Designing a minibinder for a MerR family transcriptional regulator

How can a small protein cover a greasy helical surface while satisfying the charged and polar groups around it? The target, a MerR family transcriptional regulator from Bacteroidota, poses this problem. Target L57, L61, I71, L74, L75 and I78 offer hydrophobic surface, bordered by target R53, R56, E66 and R77 and a loop at target E62 to N64.

Target sequence: MGEEKRISVEQCCAYYSIEISFMQQLDEHGLINLSHSKEKTFIDYEQLADLERYIRLHYDLEINMEGLETIKHLLQRIQNLQNEVKRLHNESHTGNS

Starting binder: MSDEEEMERVYAYFAQDEEYRELLEKHNITPEGLAFIFEELKEDGTDLTSRELAEELFDVIEEQ

Co-folded model of the target and the binder:
């Protein structure tokens, strides 16, 4: 394995027992980022936690691709709110007095 | 009351509105799915209540 920590889509699908088309759909919707090298497609190890979340939501909880995209937007919205609160708190302690 | 029961009640409250109900069904979002996501958010240290998280969800849905 080179300096890049990646797993091929085929190996990933075999490990999780999921369909390749599901990973392709996640990529098309921007929920994961797949990279292409020659004739193979890969996912970075850092994205496996997100993939596992989407697998559970889709295969176990029956949420479709539109629902997964909505959930991604919710998660991003909540993270942005949390970051804004932290930033405003820090500014009130450092910037105004 | 368990967090799952509270989330089902919040889900049912918003689903009483026909517009929100249609949006939830369109996105195939279930009470079990909501509970899973909200539990994850609470474990990550969010300060929002389950009701506030549900309100943010509906705001996101309406923007779609």

All structures and effects described here come from computation, and none was measured experimentally. Each trial edits the baseline, the best design so far. Residues belong to the binder unless introduced by the word "target".

1. Problem: Loop residue N28 hydrogen-bonds to the backbone of target E62, and V60 in helix 4 rests against target T70, H73, L74 and R77. What does N28L+V60Q do? Solution: It is predicted to be strongly deleterious, with no reliable binding arrangement. Removing a hydrogen-bonding group or making a packed side chain polar could each be responsible.

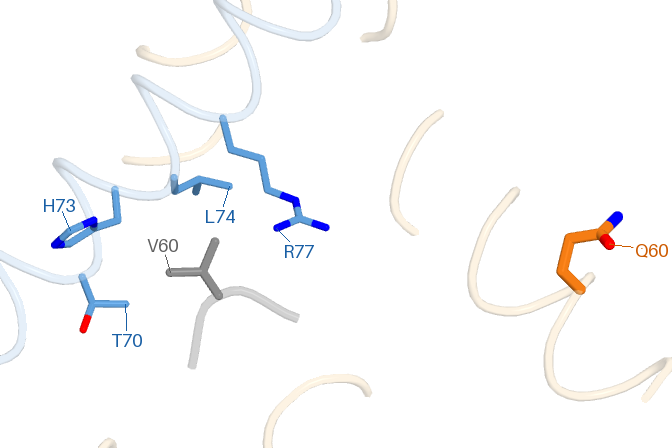
V60Q overlaid on the baseline pose near target T70, H73, L74 and R77, with the old side chain gray, the new one orange and target residues blue. Each close-up shows one of several predicted models, with close polar atoms joined by dashes; the text goes by what most predictions agree on, which may be fewer bonds.

2. Problem: L41 in helix 3 contacts target L75 and I78, while I61 in helix 4 meets target T70. How does L41F+I61V fare? Solution: The prediction is strongly deleterious, and the binder cannot be placed with confidence. Phenylalanine may crowd its site, or valine may fall short.

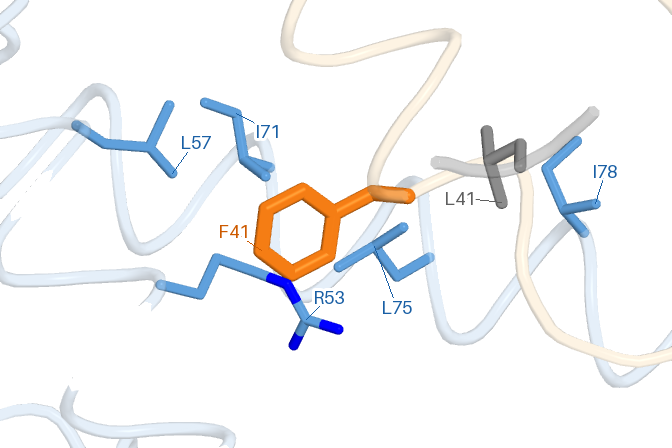
L41F overlaid on the baseline pose near target L75 and I78.

3. Problem: F36 in helix 3 covers target R56, L57 and L61. In helix 4, E56 and D59 form salt bridges with target R77, and E56 also touches target I78 and L81. What follows from F36M+E56Y+D59W? Solution: A strongly deleterious effect is predicted, without a dependable complex. An aromatic ring and two negative charges leave their sites together, so the cause is unresolved.

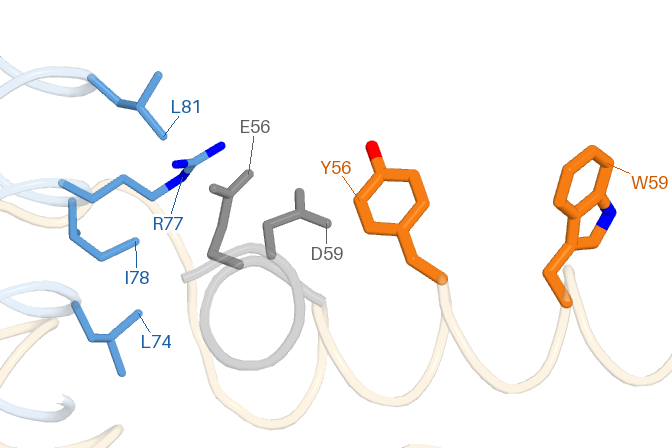
E56Y+D59W overlaid on the baseline pose near target R77, I78 and L81.

4. Problem: K26 in helix 2 grazes target N64 and E66, and E56 pairs with target R77. What about K26N+E56V? Solution: The pair is predicted to be deleterious, and its placement is uncertain. Valine cannot form the salt bridge, a plausible cost, though K26N may contribute.

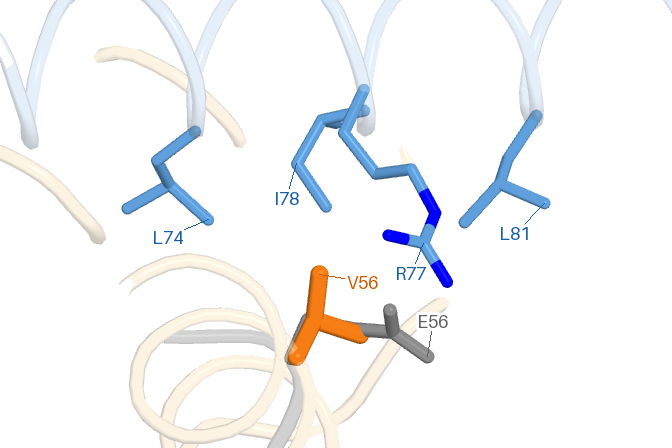
E56V beside target L74, R77, I78 and L81.

5. Problem: Loop residue G45 only brushes target Q82, as Q64 does target T70 and H73. Does G45Y+Q64N matter? Solution: It is predicted to be strongly deleterious, leaving no trustworthy pose. Such faint contacts do not explain this, although the loop may need glycine's backbone freedom.

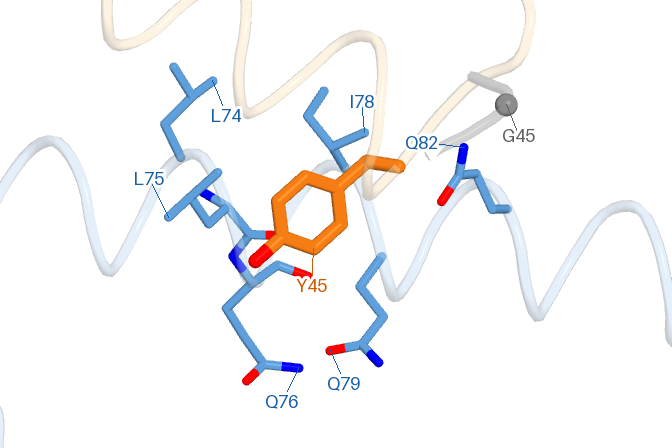
G45Y overlaid on the baseline pose near target I78, Q79 and Q82.

6. Problem: N28 bonds to the backbone of target E62, and V60 sits among target T70, H73, L74 and R77. What does N28W+V60Q bring? Solution: The predicted effect is strongly deleterious, with no settled pose. Sharing V60Q with trial 1 casts suspicion on glutamine, but both trials also put a hydrophobic group at position 28.

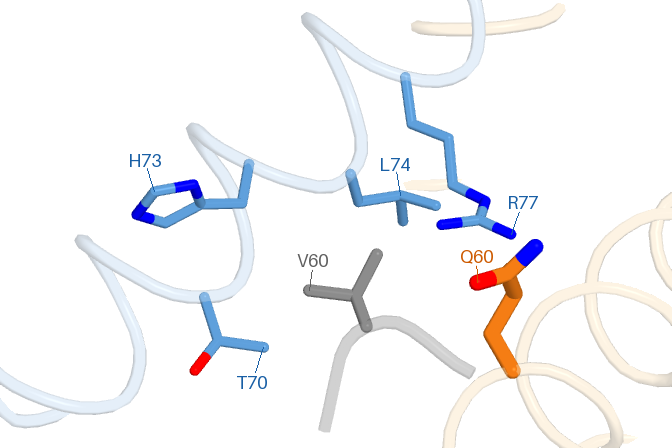
V60Q overlaid on the baseline pose among target T70, H73, L74 and R77.

7. Problem: F36 lies against target R56, L57 and L61, loop residue L48 against target I78, and V60 against the patch around target L74. How does F36T+L48I+V60D fare? Solution: It is predicted to be strongly deleterious, and no clear complex emerges. Shrinking the ring to threonine and placing a charge in a packed site are both likely costs.

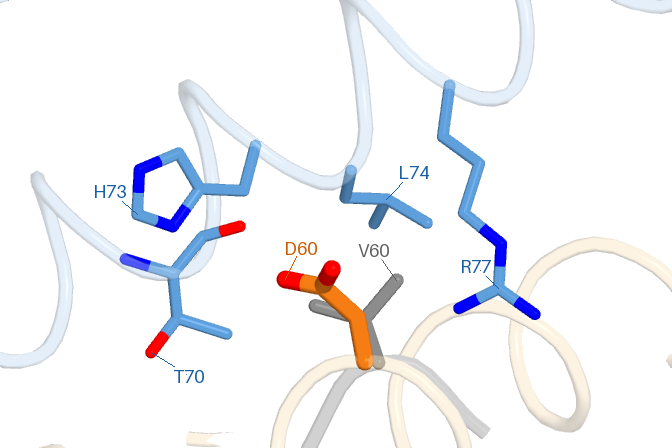
V60D beside target T70, H73, L74 and R77.

8. Problem: H27 in helix 2 lies over target E66 and G67, hydrogen-bonding to the former's backbone and to target T70. E63 in helix 4 pairs with target R77. What does H27Y+E63A do? Solution: The prediction is deleterious, with uncertain geometry. Tyrosine may be too large so near the target backbone, and alanine cannot keep the salt bridge.

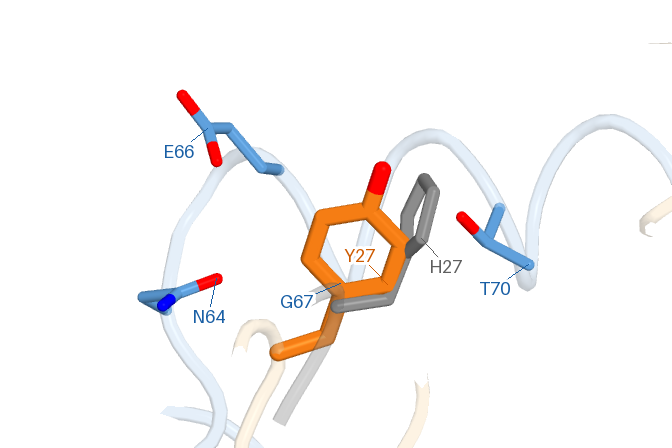
H27Y beside target N64, E66, G67 and T70.

9. Problem: Loop residue T46 hydrogen-bonds to target Q82, which D47 skims, and E63 pairs with target R77. What follows from T46L+D47K+E63H? Solution: The set is predicted to be strongly deleterious and cannot be positioned reliably. Lost polar contacts or a loop disturbed by charge reversal might explain it.

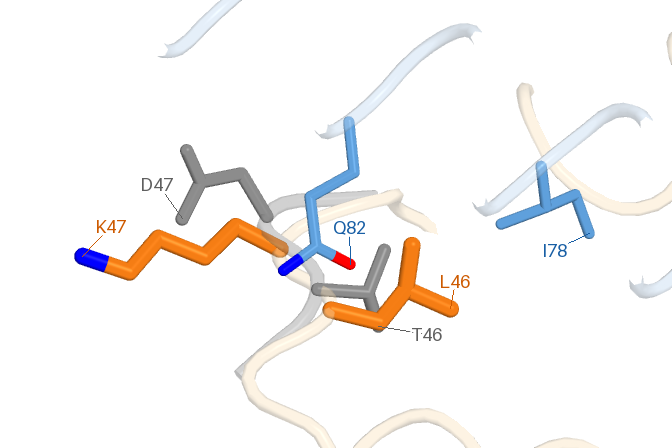
T46L+D47K beside target I78 and Q82.

10. Problem: N28 bonds to the backbone of target E62, and its loop neighbor I29 touches target T70. What about N28S+I29L? Solution: This is predicted to be strongly beneficial and becomes the baseline. S28 hydrogen-bonds to the backbones of target E62 and N64 and nestles against target I63 and N64, while L29 reaches target I71. Elsewhere, L41 gains target L74, L57 gains target T70, and the D44 backbone bonds to target Q82, though E56 leaves target L81. Small, polar serine probably fits the target loop more closely while leucine finds a greasier partner, but their shares cannot be separated.

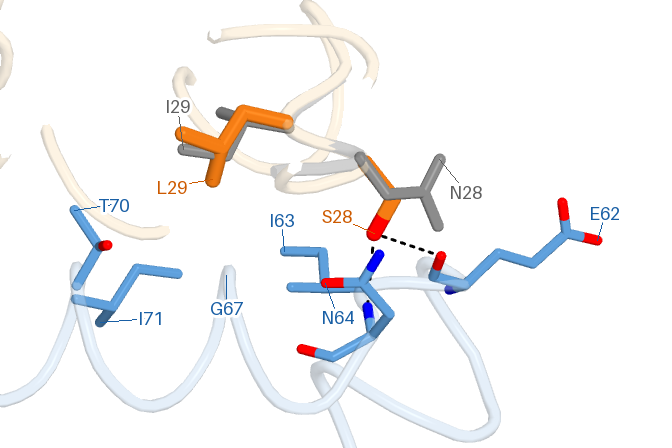
N28S+I29L beside target E62, I63, N64, T70 and I71.

11. Problem: F36 covers target R56, L57 and L61, T46 now only grazes target I78 and Q82, and D59 pairs with target R77. How does F36Y+T46V+D59K fare? Solution: It is predicted to be neutral and is not kept. Y36 retains the packing and adds a hydrogen bond to target R56, and V46 settles against target I78 and Q82. These gains may offset placing positive K59 beside target R77 and losing the contact between L41 and target L74.

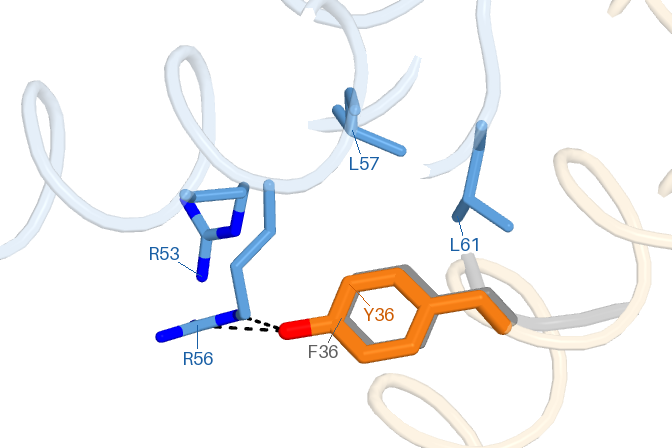
F36Y beside target R53, R56, L57 and L61.

12. Problem: H27 contacts target E66, G67 and T70. E32 in helix 3 scarcely reaches target L61, and L48 now just brushes target I78. What does H27N+E32R+L48I do? Solution: A beneficial effect is predicted, and all three edits join the baseline. N27 still lies over target E66 and G67 and hydrogen-bonds to target T70, while R32 leans on target L61 and I48 on target I78. L53 and V60 gain target L74 as L41 loses it. Better packing plausibly outweighs the lost hydrogen bonds, including those from S28 to target E62 and D44 to target Q82.

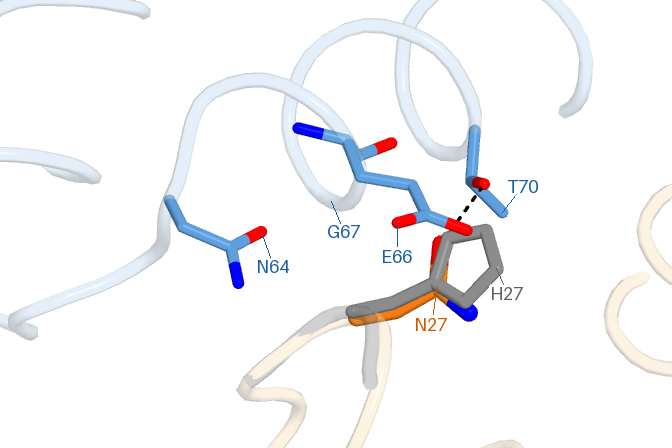
H27N beside target N64, E66, G67 and T70.

13. Problem: K26 now forms a salt bridge with target E66 and bonds through its backbone to target N64. L57 in helix 4 contacts target L74. What follows from K26L+L57D? Solution: It is predicted to be strongly deleterious, with no credible pose. Both edits look mismatched, since one removes a charge partner and the other offers an acid to a hydrophobic surface.

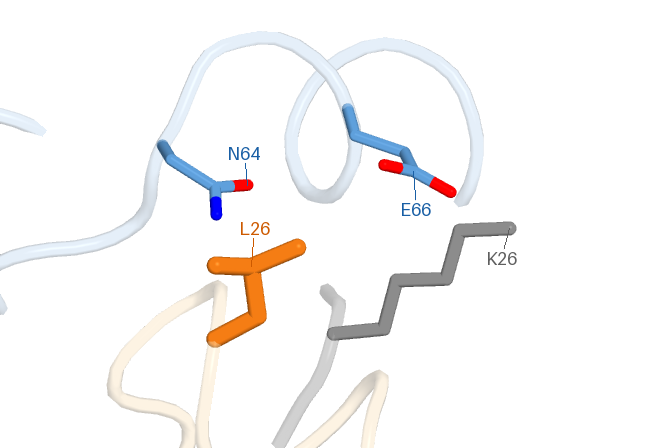
K26L overlaid on the baseline pose near target N64 and E66.

14. Problem: F14 in helix 1 has no consistent target contact, I37 in helix 3 spans target L57 and I71, and E63 pairs with target R77. What about F14H+I37V+E63A? Solution: The prediction is deleterious. V37 keeps only target I71, A63 loses the salt bridge, and V60 leaves target L74. Thinner coverage is a likely cause, though H14, still off the interface, could affect the binder's fold.

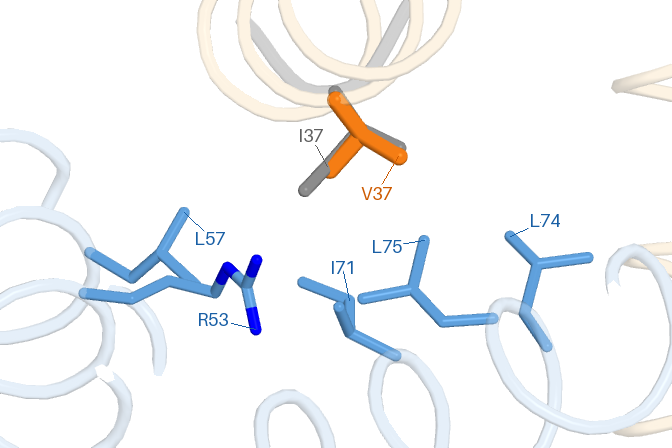
I37V beside target L57 and I71.

15. Problem: L29 touches target I71, and E40 in helix 3 forms a salt bridge with target R53. How does L29I+E40P fare? Solution: It is predicted to be strongly deleterious. Both positions lose their partners, and S28, I37 and I48 shed contacts despite gains elsewhere around target I78 and Q82. Proline may distort the helix and shift the interface, although the return to I29 could also matter.

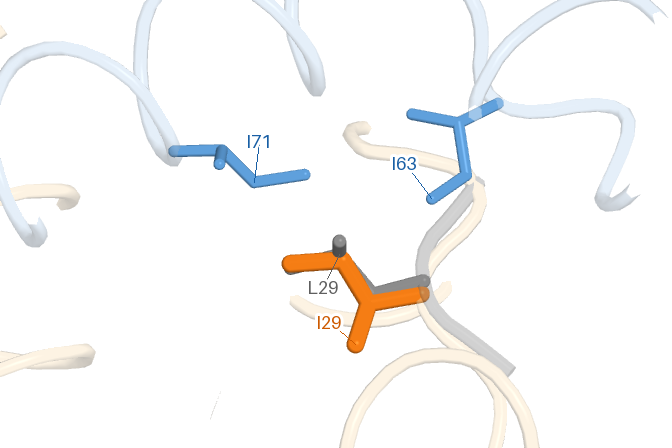
L29I beside target I63 and I71.

16. Problem: L57 and V60 both meet target L74, and V60 also touches target H73 and R77. What does L57E+V60I do? Solution: The predicted effect is strongly deleterious, and the binding geometry is unresolved. As in trial 13, an acid at position 57 is the likely burden, but neither trial isolates it.

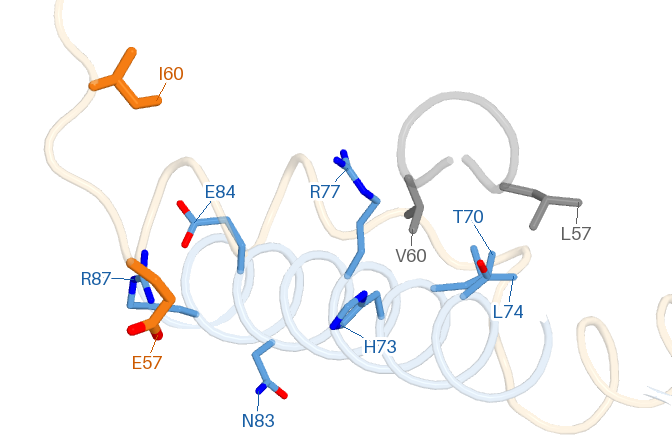
L57E+V60I overlaid on the baseline pose with target H73, L74 and R77.

17. Problem: E40 pairs with target R53, L41 contacts target L75 and I78, and L53 in helix 4 contacts target L74. What follows from E40D+L41F+L53F? Solution: The combination is predicted to be deleterious. All those contacts persist, while F41 adds target L74 and V60 adds target T70, so the contacts do not explain the result. The larger rings may fit less comfortably.

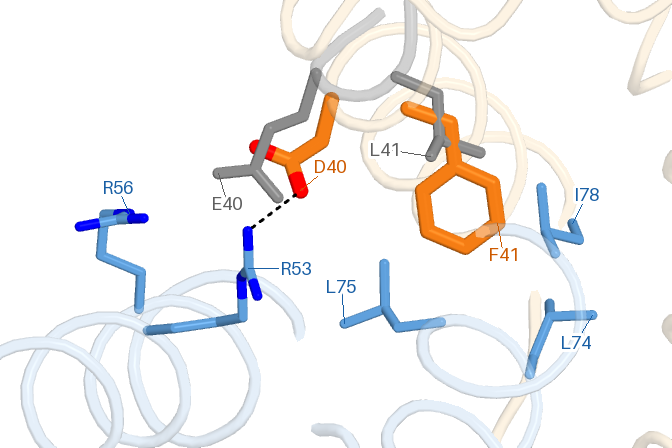
E40D+L41F beside target R53, L74, L75 and I78.

18. Problem: E56 and E63 each form a salt bridge with target R77. What about E56D+E63Q? Solution: It is predicted to be neutral, so the baseline stands. D56 keeps its packing and salt bridge, while Q63 only skims target R77. The charge at position 63 seems dispensable when position 56 stays acidic.

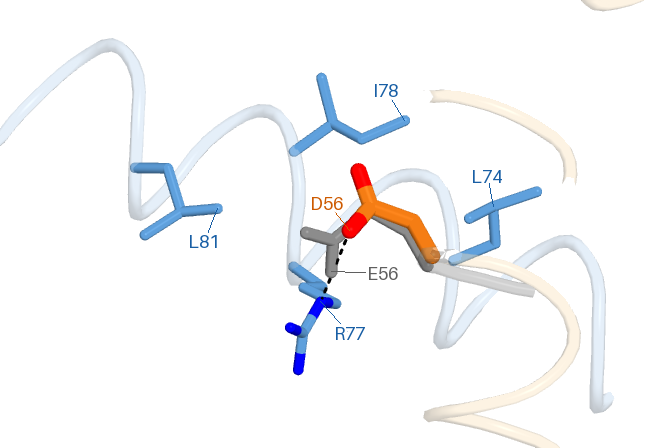
E56D beside target L74, R77, I78 and L81.

19. Problem: S28 touches target I63 and hydrogen-bonds to target N64, T46 bonds to target Q82, and Q64 grazes target H73. How does S28V+T46I+Q64H fare? Solution: A strongly deleterious effect is predicted. V28 still touches target I63 and N64, I46 meets target I78 and Q82, and H64 meets target H73, but the hydrogen bonds vanish. V60 also leaves target L74, and I61 leaves target T70. Losing the serine hydroxyl is the leading suspect, since position 46 lost its hydroxyl in the neutral trial 11, albeit on another baseline.

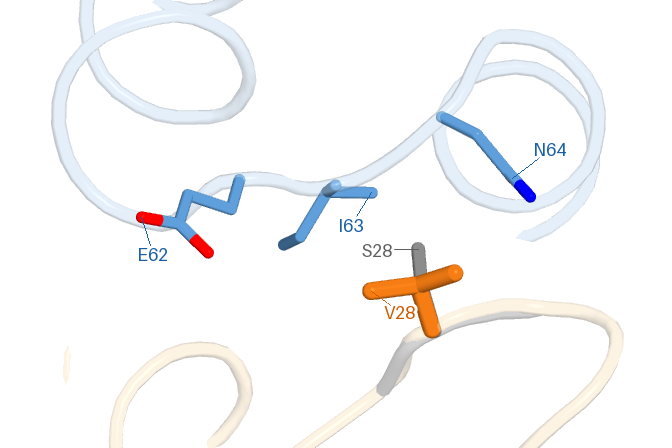
S28V beside target E62, I63 and N64.

The best design is the baseline from trial 12, carrying H27N+N28S+I29L+E32R+L48I. Together these edits are predicted to be strongly beneficial relative to the start, and the interface is modelled with confidence.

Final binder: MSDEEEMERVYAYFAQDEEYRELLEKNSLTPRGLAFIFEELKEDGTDITSRELAEELFDVIEEQ

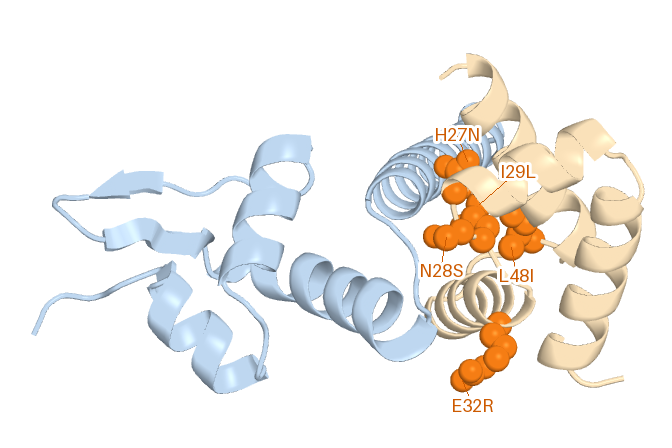
The final complex, with the target pale blue, the binder pale orange and side chains that differ from the start as orange spheres.

The predictions favor a binder that meets the target loop with a small hydrogen-bonding residue, S28, next to a leucine, L29, that reaches target I71. Nearby, compact, polar N27 suits target G67 and T70. The hydrophobic center appears to prefer an aromatic ring at position 36, over target R56, L57 and L61, and aliphatic side chains at 37, 41, 48, 53, 57 and 60, along the stretch from target I71 to I78. Around the rim, the favored design pairs K26 with target E66, E40 with target R53, T46 with target Q82, and an acid at 56 with target R77.

The predictions disfavor combinations with acids at 57, polar groups at 60, hydrophobic groups at 28, phenylalanine at 41, tyrosine at 45 or proline at 40. Because every trial combines edits, each preference at a single position remains an inference.